# Recognition of a strand-and-loop surface on a Thermoprotei aspartic protease

The surface covered by the binder was a patch of strands and loops on a clan AA aspartic protease from Thermoprotei. It offered exposed hydrophobic side chains, a stretch of accessible backbone and several charged groups. The binder was a 65-residue minibinder. Every complex described here was a computed model, and every outcome was predicted from such models rather than measured.

Target sequence: MVGRVYIPIECTRFVESFSGKVPALRVKFYNFLGEELGPLDIPIDTGFSGSIMVETEEYDFFRVGELPRELWRTYRTLTGPLPMRTARAILEVGGKKLEVFVESPYYGGGKRLVGREVLSQLVLVLDSINYETCIAETGEK

Starting binder sequence: MILEESIFEDKDGNLFIVVKFYDEKGEIAYELIILSPEGKIENAPEIPDEEKFEKVKEFYRELYQ

In silico complex, binder last:
């Protein structure tokens, strides 16, 4: 069996949230005209199935990549459906640029979250003892 | 009338067309056209000037070349 090792490339401290210190990623965004926003430290949320949620005011930066309304996504929540404004964008994380969707609740109340569509493209190490999230590469020993 | 056109494609088949053209008033205009793989326009934001037009082209060259 080939042993897999995880080599940290970039580590980001946890950020404060209503629920205490939470894992976060340091990211930079580009809208589809190539304008830059960030860096920002954004909480990860494995319970969010989407890509990236941003605050309402932040969403305007991404409107140049906004999808036609019929392609805007809706999530089910305990209080009912949550329709999202949805735009294409580029996320820079761990030295890589990824095509992502940036979303914000249509009726307001958005917050910064990195969801599973982005997290599934990364190798992450959560070091809760030292309050760090690390992006890693894999190697062999 | 199209003066310059650069076309970039991502891994999913979306097209990004960065275009400089004469508009209806005969003035130079710049636009990014974003097409789905099916050929539908998803968005077509205006690019404000020639300096930004050149930066947008370079952004897509670095991203998809």
């Amino acid at each position: 069996m080939v042993g897999r090792v995880y080599i940290p490339i970039e580590c980001t401290r946890f950020v404060e949230s209503f629920s205490g210190k939470v894992p976060a990623l340091r990211v930079k965004f580009y809208n589809f005209l190539g304008e830059e926003l960030g860096p920002l430290d954004i909480p990860i949320d494995t319970g969010f199935s989407g890509s990236i949620m941003v605050e309402t005011e932040e969403y305007d930066f991404f409107r140049v990549g906004e999808l036609p309304r019929e392609l805007w996504r809706t999530y089910r929540t305990l209080t009912g459906p949550l329709p999202m404004r949805t735009a294409r964008a580029i996320l820079e994380v761990g030295g890589k640029k990824l095509e992502v969707f940036v979303e914000s609740p249509y009726y307001g109340g958005g917050k910064r979250l990195v969801g599973r569509e982005v997290l599934s493209q990364l190798v992450l190490v959560l070091d809760s003892i030292n309050y760090e999230t690390c992006i890693a590469e894999t190697g062999e020993k | 009338m199209i003066l310059e056109e650069s076309i970039f494609e991502d891994k999913d088949g979306n097209l990004f067309i960065v275009v400089k053209f004469y508009d209806e008033k005969g003035e130079i205009a710049y636009e990014l056209i974003i097409l789905s793989p099916e050929g539908k326009i998803e968005n077509a934001p205006e690019i404000p000037d020639e300096e930004k037009f050149e930066k947008v082209k370079e952004f897509y060259r670095e991203l998809y070349q």

One target loop presented F32 and L33. The binder's strand residues F16, L32 and I34 gathered around target F32, while its helix residues K52 and V56 lay against target L33. Farther along the helix, F59, L63 and Y64 rested on the target's strands. A binder loop carrying E42, N43 and P45 followed a second target loop, which ran from V64 to P68.

In each trial, a script made several substitutions in the running best, initially the starting design, and the variant was compared with it.

## The two target loops

Trial 1 combined N43D, E46Q and Y60R, and was predicted to impair binding greatly. Binder N43 had hydrogen-bonded to the backbone of target R63, V64 and E66, and binder Y60 to that of target F32, while E46 only grazed target L33. The variant could not be placed reliably. Aspartate lacks asparagine's donor group, a plausible liability against backbone carbonyls, although that substitution was not tested alone.

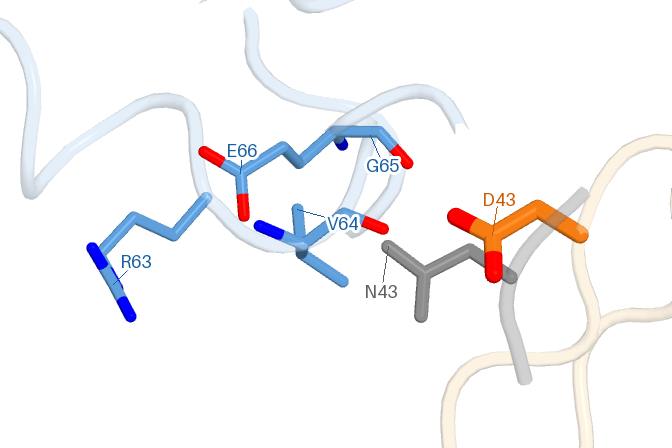
N43D beside target R63, V64, G65 and E66, with the old side chain gray, the new one orange and target residues blue. These views use one predicted model apiece and draw its polar contacts as dashes; the description keeps to bonds found in a majority of the models.

For I34E, P45Y and K52H in trial 2, the predicted effect was strongly negative. Binder I34 had touched target F32, P45 had touched target V64, and K52 had joined the backbone of target L33 and paired with target E35. No dependable arrangement emerged. A carboxylate beside an aromatic ring, or a bulky tyrosine in the loop, may have been hard to accommodate.

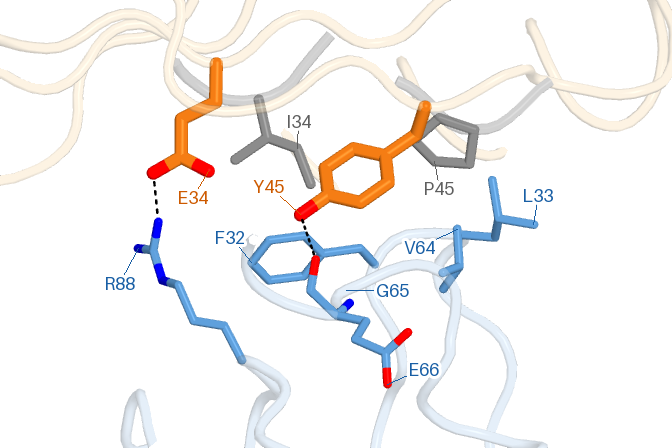
P45Y and I34E with target F32, L33, V64 and R88.

Trial 3 introduced F16S and E42W, which were predicted to impair binding severely. The tryptophan spread across target L67, P68 and R88, but the serine scarcely reached target F32, against which the phenylalanine had rested. Binder N43 also lost its bond to target E66. The added surface apparently could not offset these losses.

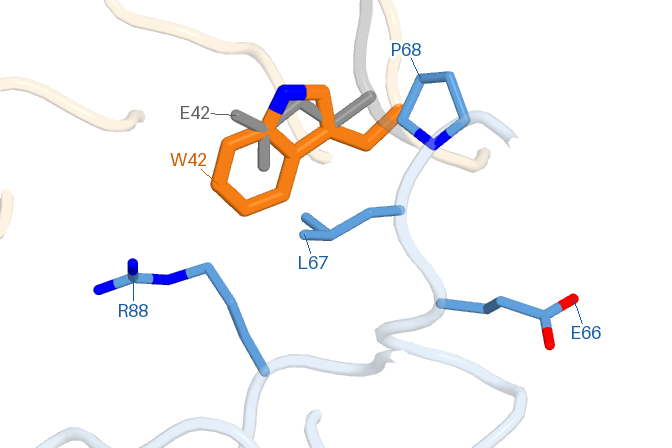
E42W with target E66, L67, P68 and R88.

L32V and Y60R, in trial 4, had a large negative predicted effect. Binder L32 had spanned target F32 and L33, and Y60 had bonded to the same loop's backbone. The variant's position was uncertain, but valine's shorter reach and a new charge beside this hydrophobic loop were both possible causes.

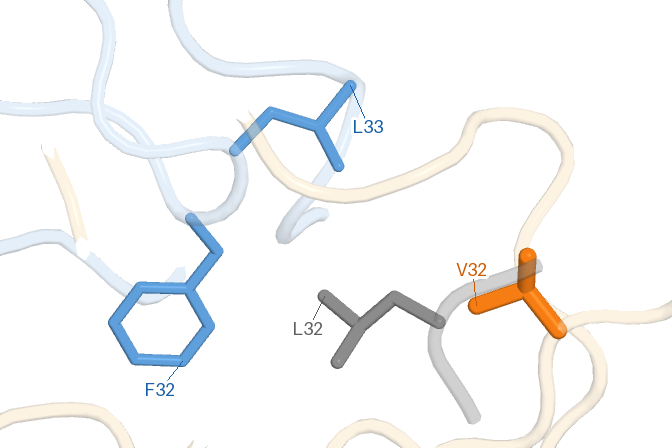
L32V, laid onto the earlier design's pose, with target F32 and L33.

## The helix face and the neighboring loops

Trial 5 paired E42F with F59I, and the predicted effect was sharply negative. Binder E42 had formed a salt bridge with target R88, and F59 had lain over target Y30 and G34. The new complex was too uncertain to interpret. Because glycine leaves its backbone exposed, a flat ring may have suited that spot better than a branched side chain.

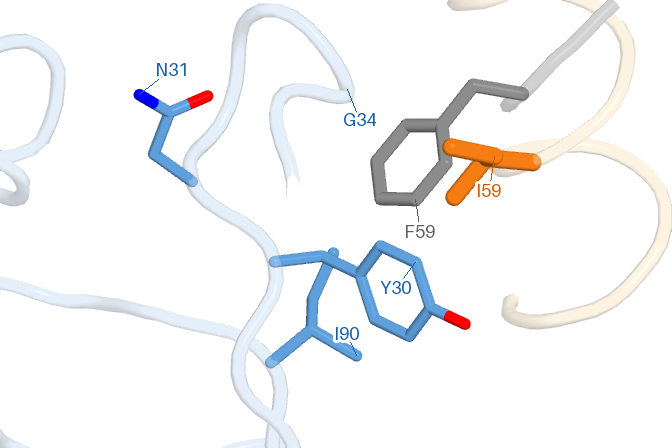
F59I with target Y30, N31, G34 and I90.

In trial 6, I34V, E42D and Y60F were predicted to impair binding greatly. The aspartate kept the salt bridge to target R88 but left target P68, and the valine made no lasting contact. Binder F60 leaned on target F32 without a hydrogen bond, and backbone bonds to target R63 and L33 disappeared. Individually conservative substitutions seemed together to have loosened the fit at both loops.

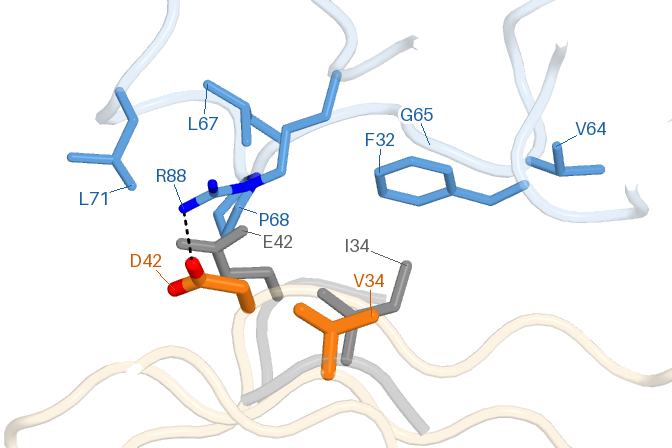
E42D and I34V with target F32, V64, P68 and R88.

Trial 7 brought together P45A, E46I and Y60R, with a strongly negative predicted effect. The arginine preserved the bond to the backbone of target F32, and the isoleucine, like the glutamate, only brushed target L33. Alanine gave up proline's close contact with target V64, and binder N43 lost its bond to target R63. Proline may have helped hold the binder loop in shape.

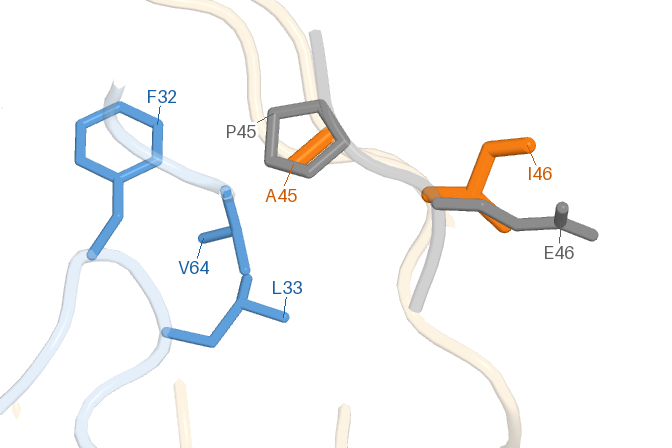
P45A and E46I with target F32, L33 and V64.

F59Y and Y64R followed in trial 8 and were predicted to impair binding severely. Binder F59 had covered target Y30 and G34, while Y64 had both touched and hydrogen-bonded to target E99. Although arginine could in principle pair with that glutamate, no reliable complex formed in the model, leaving the cause unresolved.

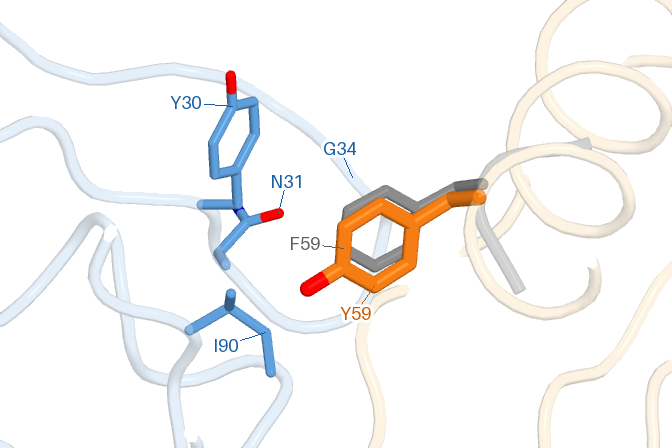
F59Y, laid onto the earlier design's pose, with target Y30, N31, G34 and I90.

## Around target P68, R88 and F32

The predicted effect of I34T, E42Q and F59L in trial 9 was negative. The glutamine lay against target P68 and L71 and hydrogen-bonded to R88, while the leucine reached target Y30, I90 and K97 but not G34. The threonine hardly met target F32. Binder F16 and P45 gained contacts, yet backbone bonds to target R63 and L33 were lost, suggesting a shifted and less favorable fit.

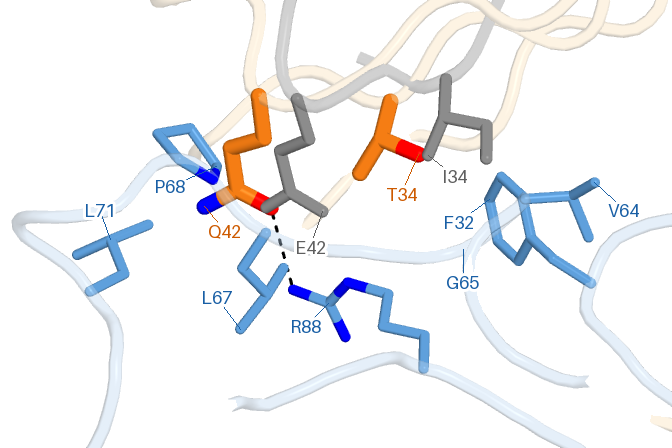
E42Q and I34T with target F32, P68, L71 and R88.

Trial 10 tested E42R and L63I, which were predicted to impair binding greatly. The isoleucine retained contact with target I90 and K97. The arginine stayed on target P68, and binder D10 took over the pairing with target R88. However, binder L32 left target F32, and N43 lost its bonds to target R63 and E66. A long cation near target R88 may have displaced the loop.

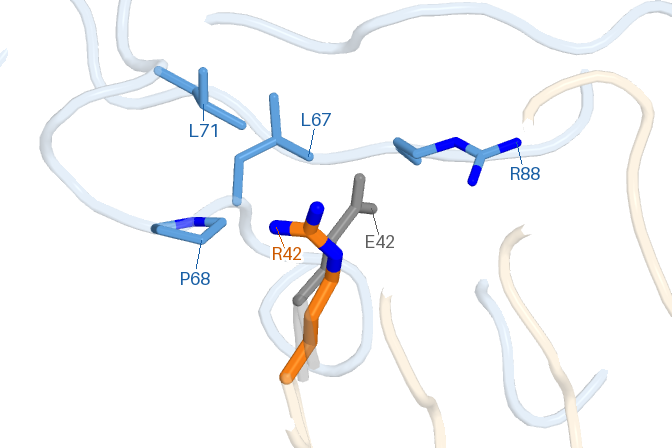
E42R with target L67, P68, L71 and R88.

With E42D and I47S in trial 11, the predicted effect was strongly negative. Binder E42 had engaged target P68 and R88, whereas I47 had only skimmed target L33. The variant had no trustworthy placement. Aspartate may again have been too short to cover target P68, but its role could not be separated from the serine's.

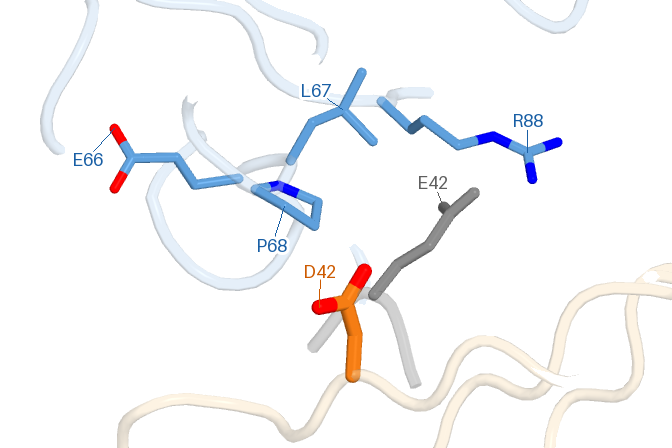
E42D with target E66, L67, P68 and R88.

Trial 12 placed N14Y, F16V and L32I in the binder's strands and was predicted to impair binding. The tyrosine gained contact with target R88, but the valine lost hold of target F32 and the isoleucine no longer reached target L33. Binder K52 also withdrew from that leucine. Thinner coverage of the hydrophobic loop was a likely explanation.

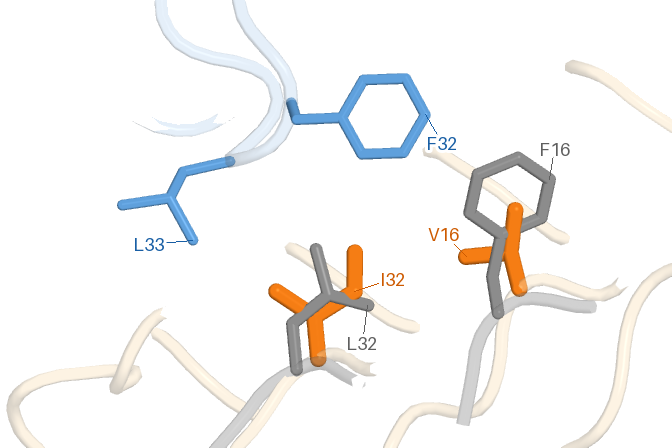
L32I and F16V with target F32 and L33.

L32F and I41V, in trial 13, were predicted to impair binding severely. Binder L32 had fitted against target F32 and L33, while I41 had made only glancing contact with target P68. The new contacts could not be established. Crowding by the larger ring was plausible and, with the valine and isoleucine variants, suggested that leucine's particular shape mattered.

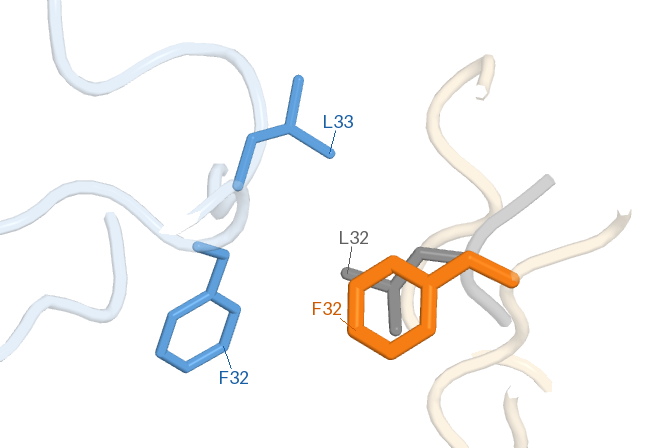
L32F with target F32 and L33.

Trial 14 paired D12E with E42L, and the predicted effect was positive. The leucine kept contact with target P68, and binder D10 replaced E42 as the partner of target R88. Binder D12 had sat near the like charge of target E99, whereas E12 lightly touched target R88. The D10 bridge had also appeared in trials 3 and 10, so it was no guarantee of improvement. A medium-sized nonpolar side chain may have suited the proline ring without disturbing the neighboring backbone bonds. Both substitutions were carried forward in the new running best.

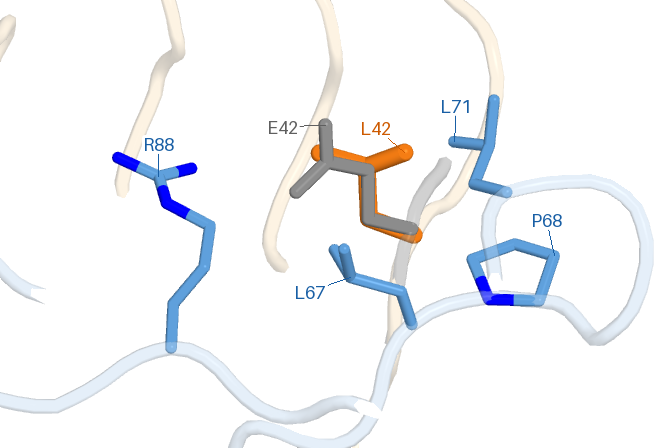
E42L with target L67, P68, L71 and R88.

In trial 15, F16Y, V56A and Y60L were predicted to improve binding. The tyrosine kept its ring on target F32 and added a hydrogen bond to target R88. The alanine still touched target L33, while the leucine gave up the bond to the backbone of target F32. Binder L42 now also reached target L67, and binder F59 reached target F32. The added hydroxyl may have helped, as may smaller helix residues that let the surfaces settle together. All three substitutions joined the running best.

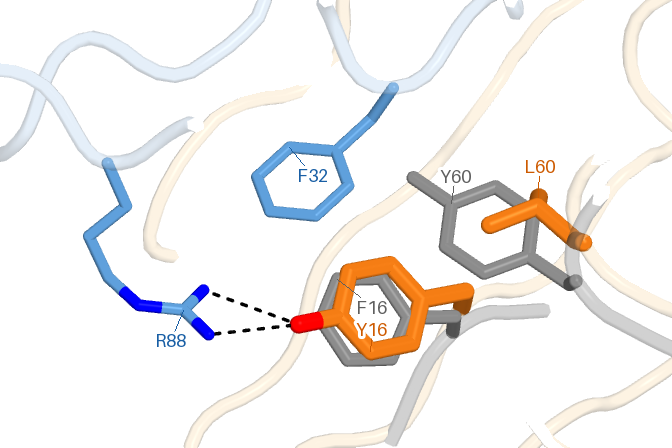
F16Y and Y60L with target F32 and R88.

## The target's strands and the binder's aromatic residues

Trial 16 introduced E9Q, D10N and Y64F, with a negative predicted effect. Binder position 9 had no persistent contact in either form. The asparagine hydrogen-bonded to target E99, leaving binder E12 to pair with target R88, and the phenylalanine lost tyrosine's bond to target E99. Binder Y16, I34 and L42 lost their respective links to target R88, F32 and L67. Relieving a repulsion between acids apparently did not compensate for this wider rearrangement.

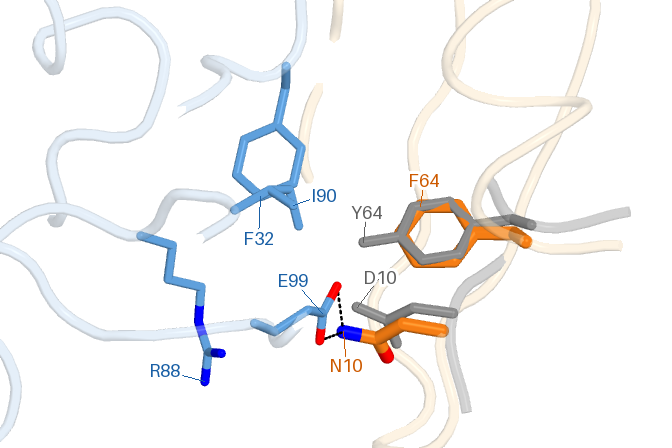
Y64F and D10N with target F32, R88, I90 and E99.

For K55E and F59Y in trial 17, the predicted effect was strongly negative. Binder K55 had scarcely met target L33, whereas F59 had nestled among target Y30, F32 and G34. As in trial 8, a variant carrying Y59 could not be positioned with confidence. This suggested that a hydroxyl fitted poorly there, though the charge reversal could also have contributed.

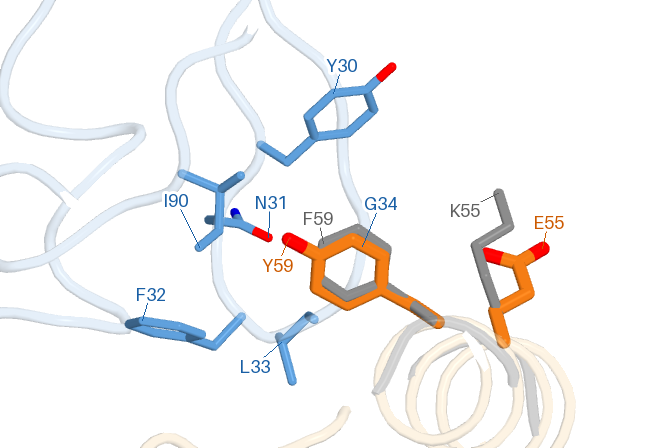
F59Y and K55E, laid onto the earlier design's pose, with target Y30, F32, L33 and G34.

Trial 18 combined Y16R and I34L and was predicted to impair binding greatly. Both original residues had pressed against target F32, and the tyrosine had also bonded to target R88. The resulting geometry was uncertain. Exchanging a ring for a positive charge near the target's arginine probably sacrificed packing and added repulsion.

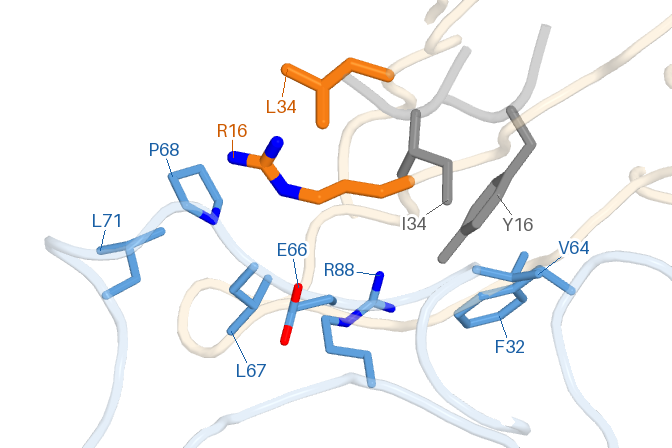
Y16R and I34L, laid onto the earlier design's pose, with target F32, L67, P68 and R88.

F59I and Y64S, in trial 19, had a large negative predicted effect. The binder's helix lost the ring that had covered target Y30, F32 and G34, along with the tyrosine that had engaged target E99. No dependable placement was found. The smaller side chains presumably could not span the same surface.

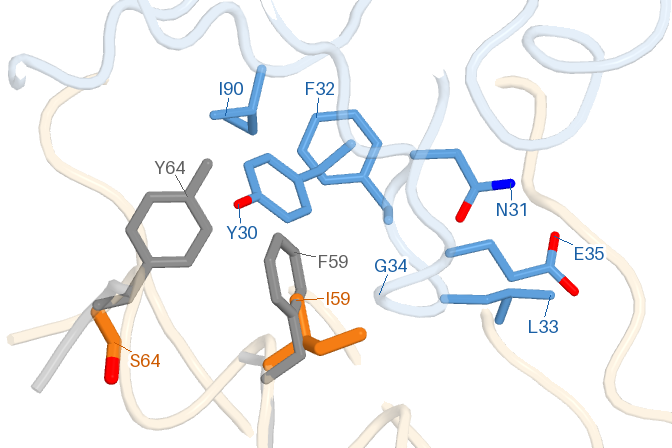
F59I and Y64S, laid onto the earlier design's pose, with target Y30, F32, G34 and I90.

## The interface as a whole

The best design overall came from trial 15 and carried D12E, F16Y, E42L, V56A and Y60L. It was predicted to bind far better than the starting design, and its interface was modeled with confidence. In that model, binder K40 also paired with target E70 and I47 rested on target L33, while binder D10 and E12 both lay near the like charge of target E99.

Final binder sequence: MILEESIFEDKEGNLYIVVKFYDEKGEIAYELIILSPEGKILNAPEIPDEEKFEKAKEFLRELYQ

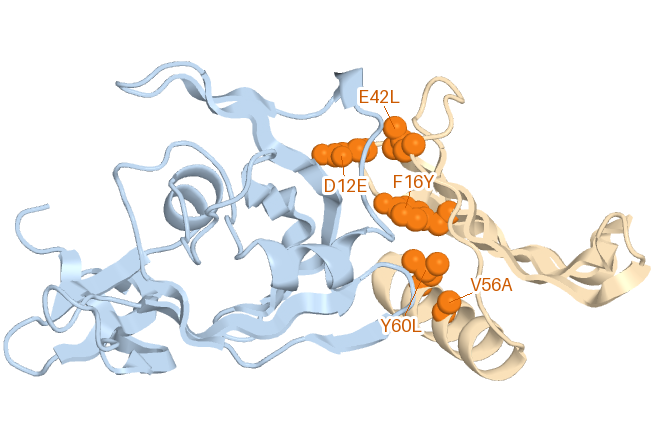
The final complex, with the target pale blue, the binder pale orange and side chains that differ from the start as orange spheres.

The predictions favored close hydrophobic coverage of target F32 and L33, supplied by binder L32, I34 and an aromatic ring at position 16, where tyrosine could also bond to target R88. Along the second target loop, they favored leucine at binder position 42, an asparagine at 43 to engage the backbone, and proline at 45. On the target's strands, the preferred design set binder F59 over Y30 and G34, L63 against I90, Y64 against E99 and the acid D10 beside R88. Smaller nonpolar residues were accommodated at binder positions 56 and 60.

The predictions disfavored variants that shortened or charged the binder's strand residues around target F32, replaced binder F59 even with tyrosine, put arginine at binder position 60, or put an aromatic residue, aspartate or arginine at binder position 42. Because substitutions were always tested in combination, each of these preferences remained an inference.